Designing a minibinder against a bacterial DUF5666 domain-containing protein

An arginine on one of the target's helices marked this site, offering a positive charge for acidic side chains and a long stem for packing. The target was a bacterial DUF5666 domain-containing protein, and the binder was a helical miniprotein of 92 residues. Every complex here was modelled, and every binding outcome was predicted from those models, not measured.

The target sequence: MRRALAIASALILPSAAFAHHSAIRFDLTIRDNRVSGIVKEWEPANPHTKIVLEITDEKGTRDVEFEGHSRNNYYRGGWRDGMVKVGDKITLIAAPTRDGSDGGYALGVITADGTRF

The starting binder: QRRRRRRRRQQIIQQIRQQLQQIQQLIQQLQQLYQQLQENPNSEAYEEYFELYEQIDELINQVKEQLTEYNIPELLQEYEELVFEFDQYRPN

Folding the sequences together gives this model.
Amino acid sequence: MRRALAIASALILPSAAFAHHSAIRFDLTIRDNRVSGIVKEWEPANPHTKIVLEITDEKGTRDVEFEGHSRNNYYRGGWRDGMVKVGDKITLIAAPTRDGSDGGYALGVITADGTRF
Amino acid sequence: QRRRRRRRRQQIIQQIRQQLQQIQQLIQQLQQLYQQLQENPNSEAYEEYFELYEQIDELINQVKEQLTEYNIPELLQEYEELVFEFDQYRPN
């Protein structure tokens, strides 16, 4: 018989029903969507990284904000300070928004030199 | 004072061990979802997989902060082994 004791602490109380915010905003089943742009902001952070790209497409040139994996997650995936800089042209593997608005979730990042994390 | 500090540290270590056990159980669930997706890809299962993945990543980051804040090196190897296993399931 297992003794999985549920000890009430602030760190254990976040339930498995913790809000699934990414699935609400983004279609995470789309894993082959690529978006390229010029980096305007790169802010690695936990729980999620903020990425702003200048994107030019048929609707014009504009800044688009993306949400990405946590800083620690990207670091374990190979990211290091200096790999992404303002002004770089990068490509995101980005799950799009469900409503078709600008934005997405950066499942992966391809740097200007082709390094992927 | 020394006895109180020892009890406090032991409570934190026990709390982190419980979190590592929770992470291990969630990784097992992630592995099961991954296997199901290999056999029968579908959008609902991909969403469950990613949501569970994000849940585990958040817990892993919280444990790392605690191991650093309280300087508990004796749990670091177990933590790193779990993280290594977890990283095999990273969506790209």

That arginine, the target's Arg76, paired with the binder's Asp57 and Asp87. The binder's second helix made most of the contacts, helped by its third helix and tail. Each mutant was built on the best design so far, called the template, and compared with it. Throughout, replaced residues belong to the binder and the partners they touch belong to the target.

1. The first mutant had asparagine in place of Tyr46, glutamine in place of Glu54 and asparagine in place of Asp57. Tyr46 had grazed Thr29 and Arg31, and Glu54 had hydrogen-bonded to His48 and Tyr105. Asp57 had bonded to Ser70 and Asn73 and paired with Arg76. Against the template, this mutant likely lost on binding by a wide margin. No reliable pose emerged. Amides cannot form salt bridges, so lost charge may have mattered, though the missing ring could have too.

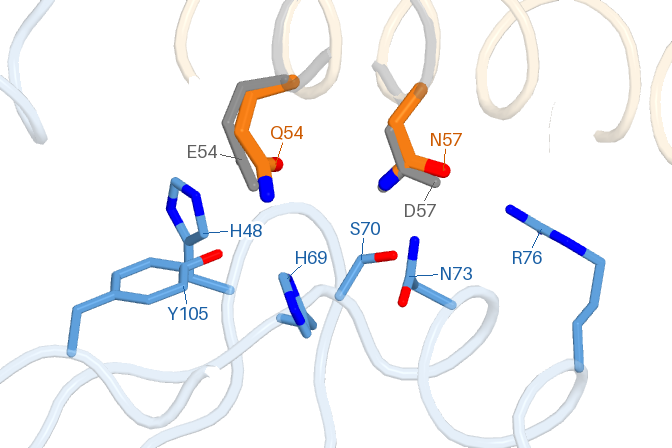
Asn57 and Gln54, laid onto the earlier pose near the target's His48, Ser70, Asn73, Arg76 and Tyr105, with old side chains gray, new ones orange and target residues blue. Only one of the repeated predictions is pictured each time, with dashes for its possible hydrogen bonds; the description keeps to bonds found in a majority of the models.

2. Next came leucine in place of both Phe50 and Tyr53, and asparagine in place of Gln62. Phe50 had rested on Leu28 and Tyr105, Tyr53 had hydrogen-bonded to Asn73, and Gln62 had brushed Leu11. What we got was a steep decline in predicted binding. The binder adopted another pose, with none of the three in stable contact. Leucine keeps the greasiness but lacks the flat ring that may have helped seat this helix.

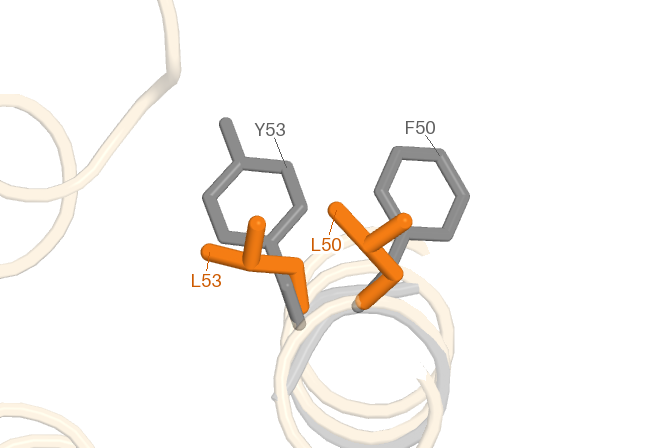
Leucine in place of Phe50 and Tyr53, with the old binder laid onto the new pose.

3. This mutant carried glutamine in place of Tyr46, histidine in place of Glu54 and lysine in place of Arg90. The originals had, respectively, skimmed Thr29 and Arg31, bonded to His48 and Tyr105, and bonded to Asn73. Per the model, the set probably impaired recognition severely. Lys90 kept the Asn73 bond and Gln46 still skimmed Thr29, while the binder's Glu58 gained a bond to the target's Ser15. His54 merely leaned on Tyr105, making its lost hydrogen bonds a plausible cost.

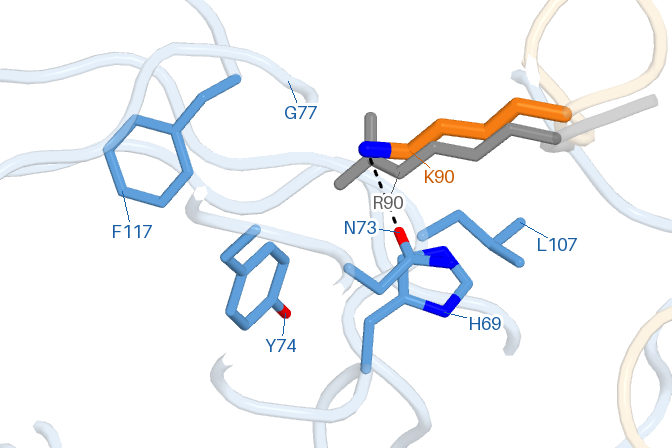
Lysine in place of Arg90, near the target's His69, Asn73 and Tyr74.

4. We tried isoleucine in place of Phe50 and glutamine in place of both Asp57 and Glu58. Phe50 had lain against Leu28 and Tyr105, Asp57 against Ser70, Asn73 and Arg76, and Glu58 against Phe18. Binding held roughly steady, per the model. Yet the pose was different, and none of the new residues had a lasting partner. The contacts did not explain the tie, and the template stayed.

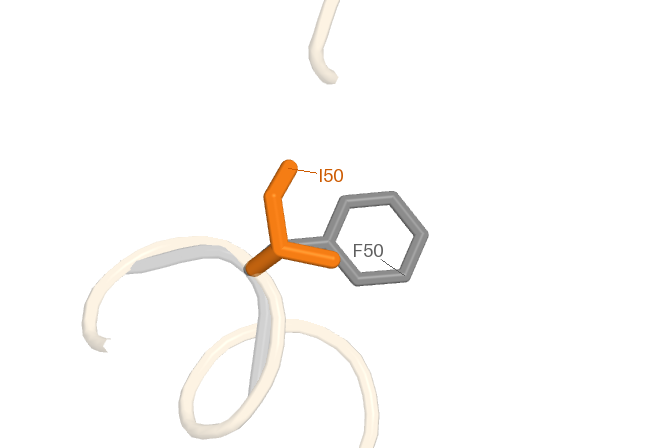
Isoleucine in place of Phe50, with the old binder laid onto the new pose.

5. Then came lysine in place of Glu47, valine in place of Glu54 and asparagine in place of Gln55. Glu47 had paired with Arg98, Glu54 had bonded to His48 and Tyr105, and Gln55 had grazed Ser15 and Ala16. With these introduced, the predicted verdict was impairment. Val54 packed on His21 and Asn55 bonded to it, but Lys47 put a positive charge beside Arg98. That repulsion and the loss of Glu54's bonds probably outweighed the gains.

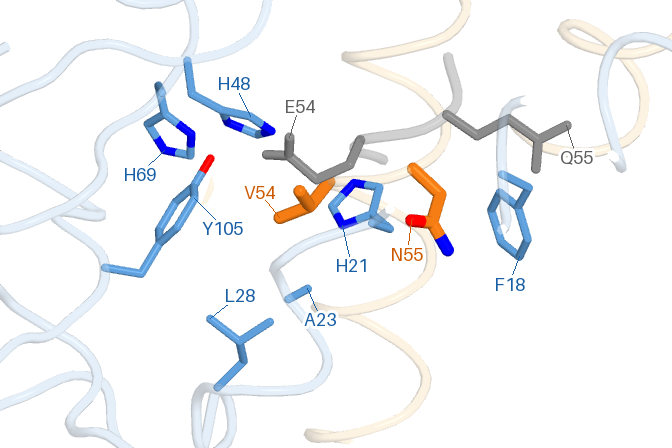
Valine in place of Glu54 and asparagine in place of Gln55, near the target's His21, His48 and Tyr105.

6. This mutant combined lysine in place of Tyr46, tyrosine in place of Phe50 and valine in place of Glu54. Tyr46 had lain lightly by Thr29 and Arg31, Phe50 had covered Leu28 and Tyr105, and Glu54 had bonded to His48 and Tyr105. Here is what they did: they lowered predicted affinity. The pose shifted, with Tyr50 bonding to Arg31, Val54 meeting Leu28 and Lys46 just reaching Thr29. Contacts formed elsewhere, but neither position 50 nor 54 now engaged Tyr105, a possible reason for the decline.

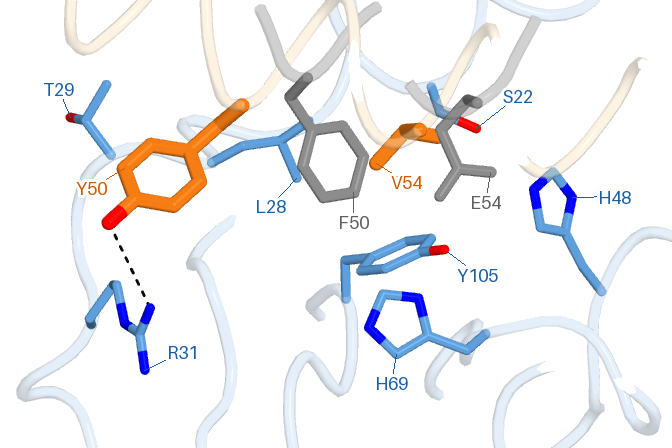
Tyrosine in place of Phe50 and valine in place of Glu54, near the target's Leu28, Arg31 and Tyr105.

7. Next were aspartate in place of Glu51, which had bonded to His20 and touched Ala23, and serine in place of Asp87, a salt-bridge partner of Arg76. Against the template, the pair likely lost on binding. Asp51 hardly reached Ala23, and Ser87 made no consistent contact. Shorter reach and lost charge apparently cost more than a new bond from the binder's Asn61 to Arg76 repaid.

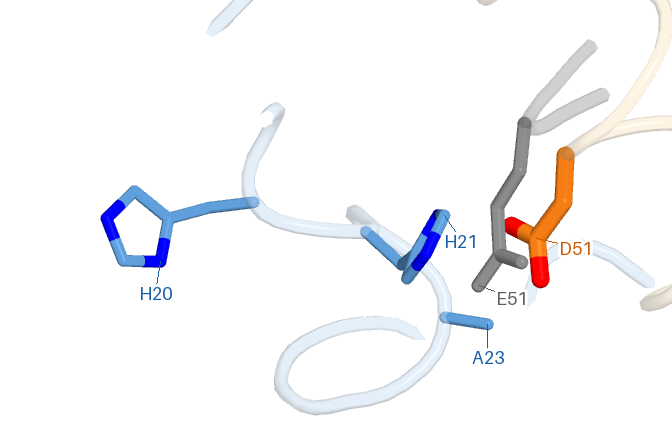
Aspartate in place of Glu51, beside the target's His20, His21 and Ala23.

8. We introduced alanine in place of Glu47, glutamate in place of Gln55 and leucine in place of Arg90. Glu47 had paired with Arg98, Gln55 had brushed Ser15 and Ala16, and Arg90 had bonded to Asn73. What we got was a large decline in predicted binding, with no trustworthy pose. Leucine's side chain cannot hydrogen-bond to Asn73, but the blame could not be assigned to one replacement.

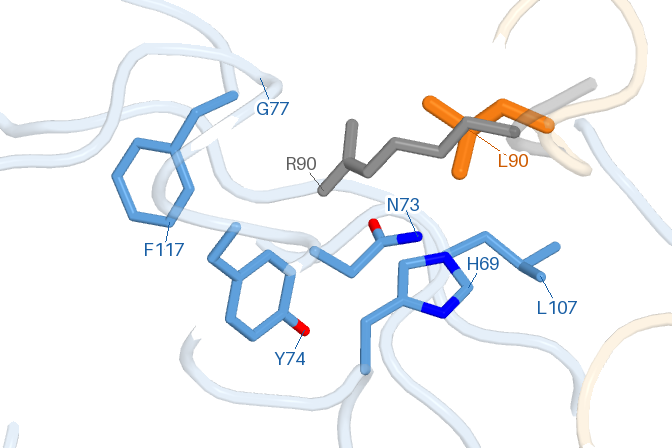
Leucine in place of Arg90, with the target's His69, Asn73 and Tyr74.

9. This mutant had phenylalanine in place of Tyr70, which had no regular partner, and glutamine in place of the terminal Asn92, which had bonded to Arg31. Per the model, the pair probably enhanced recognition, and the mutant became the template. Phe70 stayed off the interface, while Gln92 lightly touched Arg31, Leu107 and Arg116. The binder's Tyr46 now packed against the target's Thr29, hinting at better seating, though the contacts explained little.

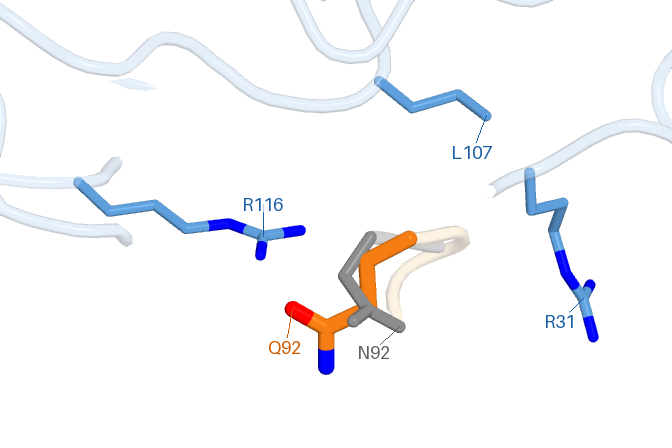
Glutamine in place of Asn92, near the target's Arg31, Leu107 and Arg116.

10. We tried valine in place of Glu58, which had no stable contact in this template, and glutamate in place of Asp87, which lay against Arg76. Binding dropped sharply, per the model. Val58 grazed Pro47, and Glu87 kept the salt bridge. Despite gains elsewhere, the binder's Val83 lost its packing on Arg76, as did its Asp57 on Asn73. The longer acid may have disturbed that fit, or valine, a poor helix former, may have strained the second helix.

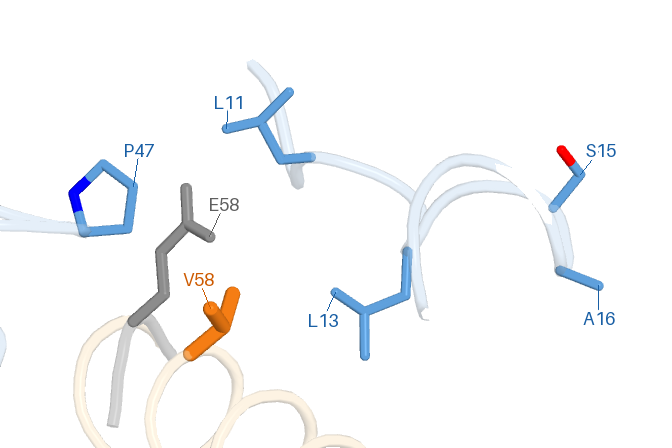
Valine in place of Glu58, near the target's Leu11, Ser15 and Pro47.

11. Then came arginine in place of Glu51, which had packed against His20 and Ala23, and histidine in place of Phe86, at the edge of Arg76. With these introduced, the predicted verdict was severe impairment. The pose shifted, leaving Arg51 only brushing Ala23 and His86 still at the edge of Arg76. Position 51 had again lost His20, which suggested that glutamate suited this spot, although it was never changed alone.

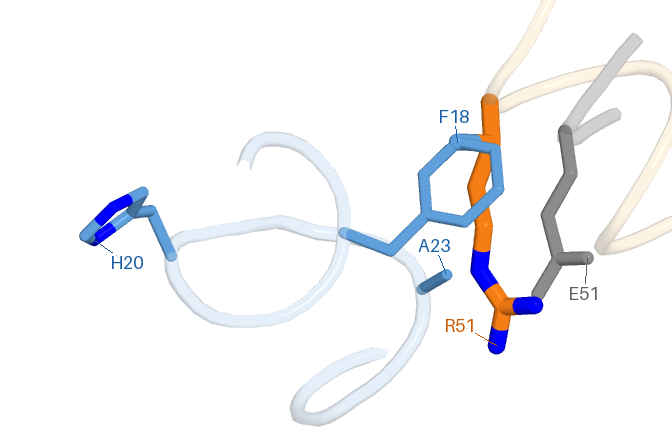
Arginine in place of Glu51, near the target's Phe18, His20 and Ala23.

12. This mutant carried threonine in place of Asn42, glutamine in place of Ser43 and tryptophan in place of Tyr53. Asn42 had lacked a partner, Ser43 had rested on Thr29, and Tyr53 had bonded to Asn73. Here is what they did: they raised predicted affinity, and all three entered the template. Thr42 grazed Thr29, Gln43 bonded to the backbone of Phe26 and Leu28 and lay against Arg98, and Trp53 covered His69 and Asn73. The binder's Pro91 also engaged the target's His69. The amide's reach and the broader ring plausibly outweighed losses elsewhere, including the bonds from the binder's Glu54 to Tyr105 and its Asp57 to Asn73.

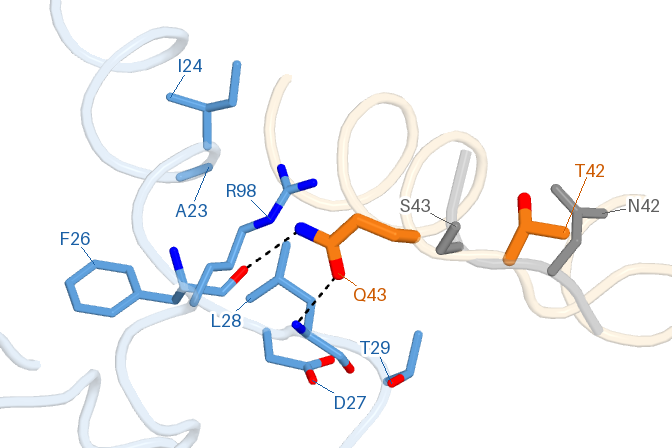
Glutamine in place of Ser43 and threonine in place of Asn42, by the target's Phe26, Leu28, Thr29 and Arg98.

13. Next were leucine in place of Arg4 and glutamate in place of Lys64, neither of which had held on to the target. Against the template, the pair likely tied on binding and was not kept. The pose shifted and Glu64 bonded to Asn72, while Leu4 found no partner. An exposed hydrogen bond competes with water, so it may have added little.

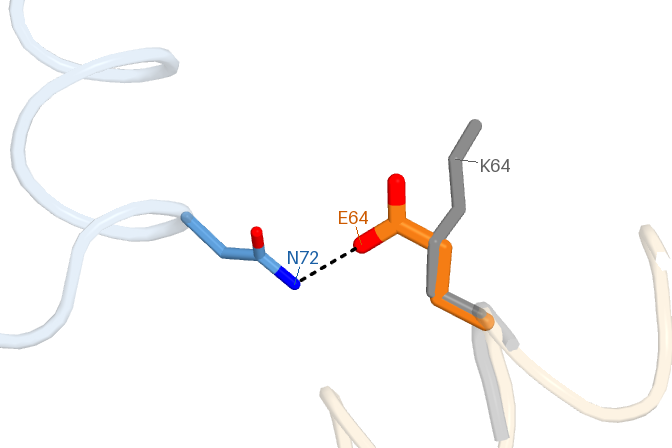
Glutamate in place of Lys64, beside the target's Asn72.

14. We introduced leucine in place of Arg8, again with glutamate in place of Lys64; neither original had a stable contact. What we got was no real shift in predicted binding, so the template stood. Leu8 made no lasting contact and Glu64 again bonded to Asn72, supporting the idea that this bond was worth little.

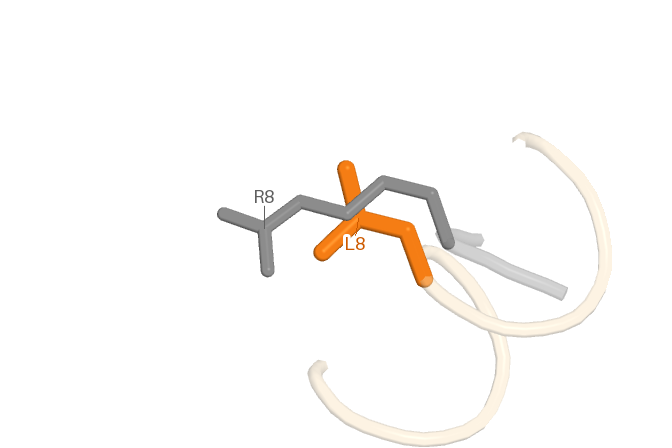
Leucine in place of Arg8, with no target residue close enough to draw.

15. This mutant had phenylalanine in place of Tyr79 and alanine in place of Phe84, both third-helix positions without regular target partners. Per the model, the pair probably left recognition intact, and it was not retained. Neither new residue engaged the target, which presumably explained why even removing a ring was tolerated.

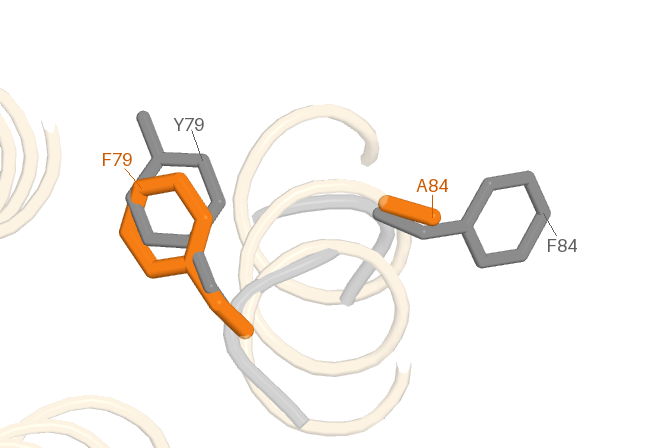
Phenylalanine in place of Tyr79 and alanine in place of Phe84, with no target residue close enough to draw.

16. We tried methionine in place of Tyr46, by now packed against Leu28, Thr29 and Arg31, and tryptophan in place of Asp87, the partner of Arg76. Binding fell steeply, per the model. In a shifted pose, Met46 kept only Leu28, while Trp87 lay on Arg76 and Gly77. Added bulk apparently could not make up for a lost salt bridge and reduced coverage of the target's loop.

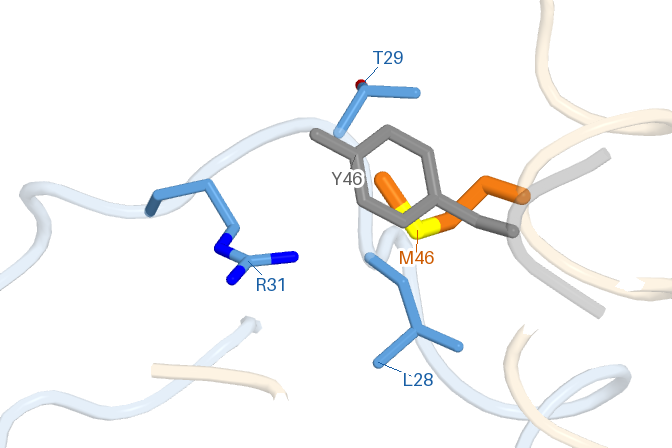
Methionine in place of Tyr46, against the target's Leu28, Thr29 and Arg31.

17. Then came methionine in place of Leu20, in the first helix, and aspartate in place of Asn71, in a loop; neither had a steady partner. With these introduced, the predicted verdict was essentially no change, and the template remained. Both new residues also stayed off the interface, probably giving the target little to sense.

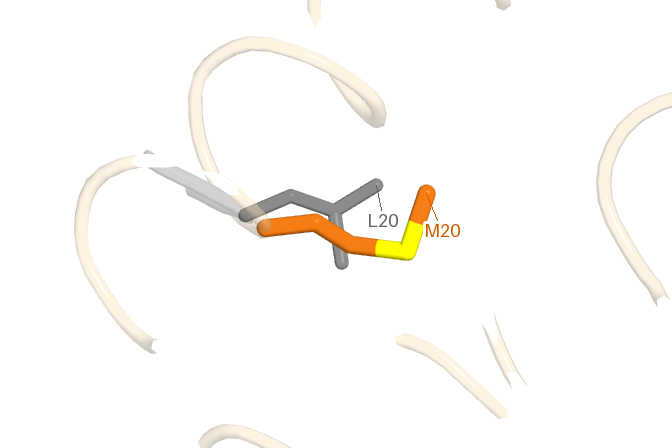
Methionine in place of Leu20, with no target residue close enough to draw.

18. This mutant combined asparagine in place of Gln36, valine in place of Glu47 and glutamate in place of Thr68. Only Glu47 had engaged the target, touching Ile24 and pairing with Arg98. Here is what they did: they raised predicted affinity, and all three joined the template. Val47 lightly met Ala23, Ile24 and Leu28, while the other two made no lasting contact. A small nonpolar side chain may have suited that greasy patch, but its contribution was not isolated. The salt bridge, at least, was dispensable here.

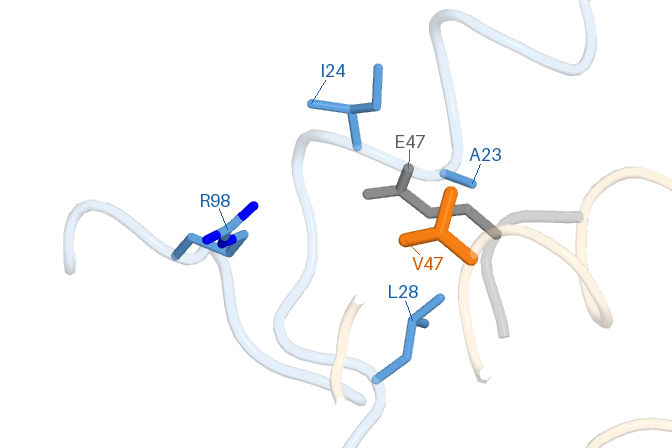
Valine in place of Glu47, near the target's Ala23, Ile24, Leu28 and Arg98.

19. We introduced proline in place of Tyr46, methionine in place of Phe50 and histidine in place of Asp87. Tyr46 had covered Leu28, Thr29 and Arg31, Phe50 had covered Ala23, Leu28 and Tyr105, and Asp87 had paired with Arg76. Against the template, this mutant likely lost heavily on binding. No dependable pose formed. Two rings and a salt bridge had gone together, and proline may also have distorted the helix.

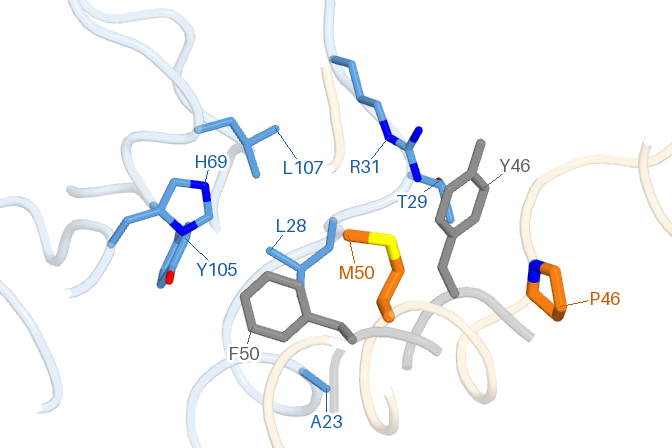
Methionine in place of Phe50 and proline in place of Tyr46, with the target's Ala23, Leu28, Arg31 and Tyr105.

The best design was mutant 18, which was predicted to bind far better than the starting binder, through a confidently modelled interface. It carried forward Phe70 and Gln92 from mutant 9, and Thr42, Gln43 and Trp53 from mutant 12, adding its own Asn36, Val47 and Glu68.

Its sequence: QRRRRRRRRQQIIQQIRQQLQQIQQLIQQLQQLYQNLQENPTQEAYVEYFELWEQIDELINQVKEQLEEFNIPELLQEYEELVFEFDQYRPQ

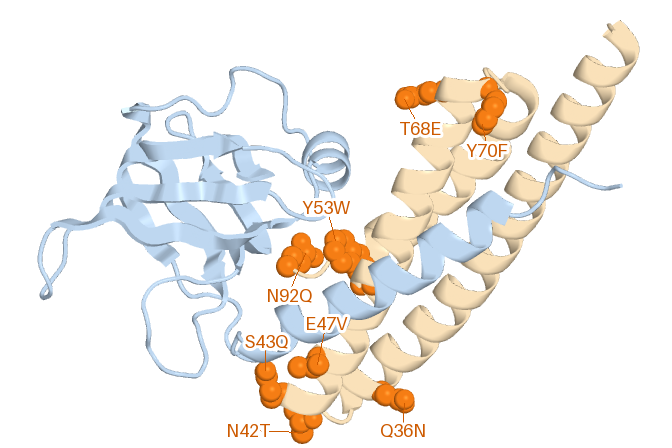
The whole final complex, with the target pale blue, the binder pale orange and the side chains that differ from the start as orange spheres.

So what did this target want? Replacements always came in groups, so the lessons are inferences. The predictions favored aromatic rings along the binder's second helix: Tyr46 on the target's Leu28, Thr29 and Arg31, Phe50 on its Ala23, Leu28 and Tyr105, and Trp53 on its His69 and Asn73. They also favored the reach of the binder's Gln43 to the target's loop backbone, and accepted a small nonpolar residue at binder position 47.

Around the target's Arg76, the predictions favored the short acids at binder positions 57 and 87, with Val83 packed alongside. The binder's Glu54 bonded to the target's His48, and every mutant that replaced it fared worse. The binder's Asn61 held the target's Asn72, while its tail, from Arg90 to Gln92, supplied hydrogen bonds to the target's Asn73, His69 and Arg31.

The predictions argued against removing the rings, exchanging the binder's Glu51, Glu54 or Asp87, and placing a positive charge at position 47 beside the target's Arg98. A similar charge was no guarantee, since mutants that shortened Glu51 or lengthened Asp87 also had weaker predicted binding.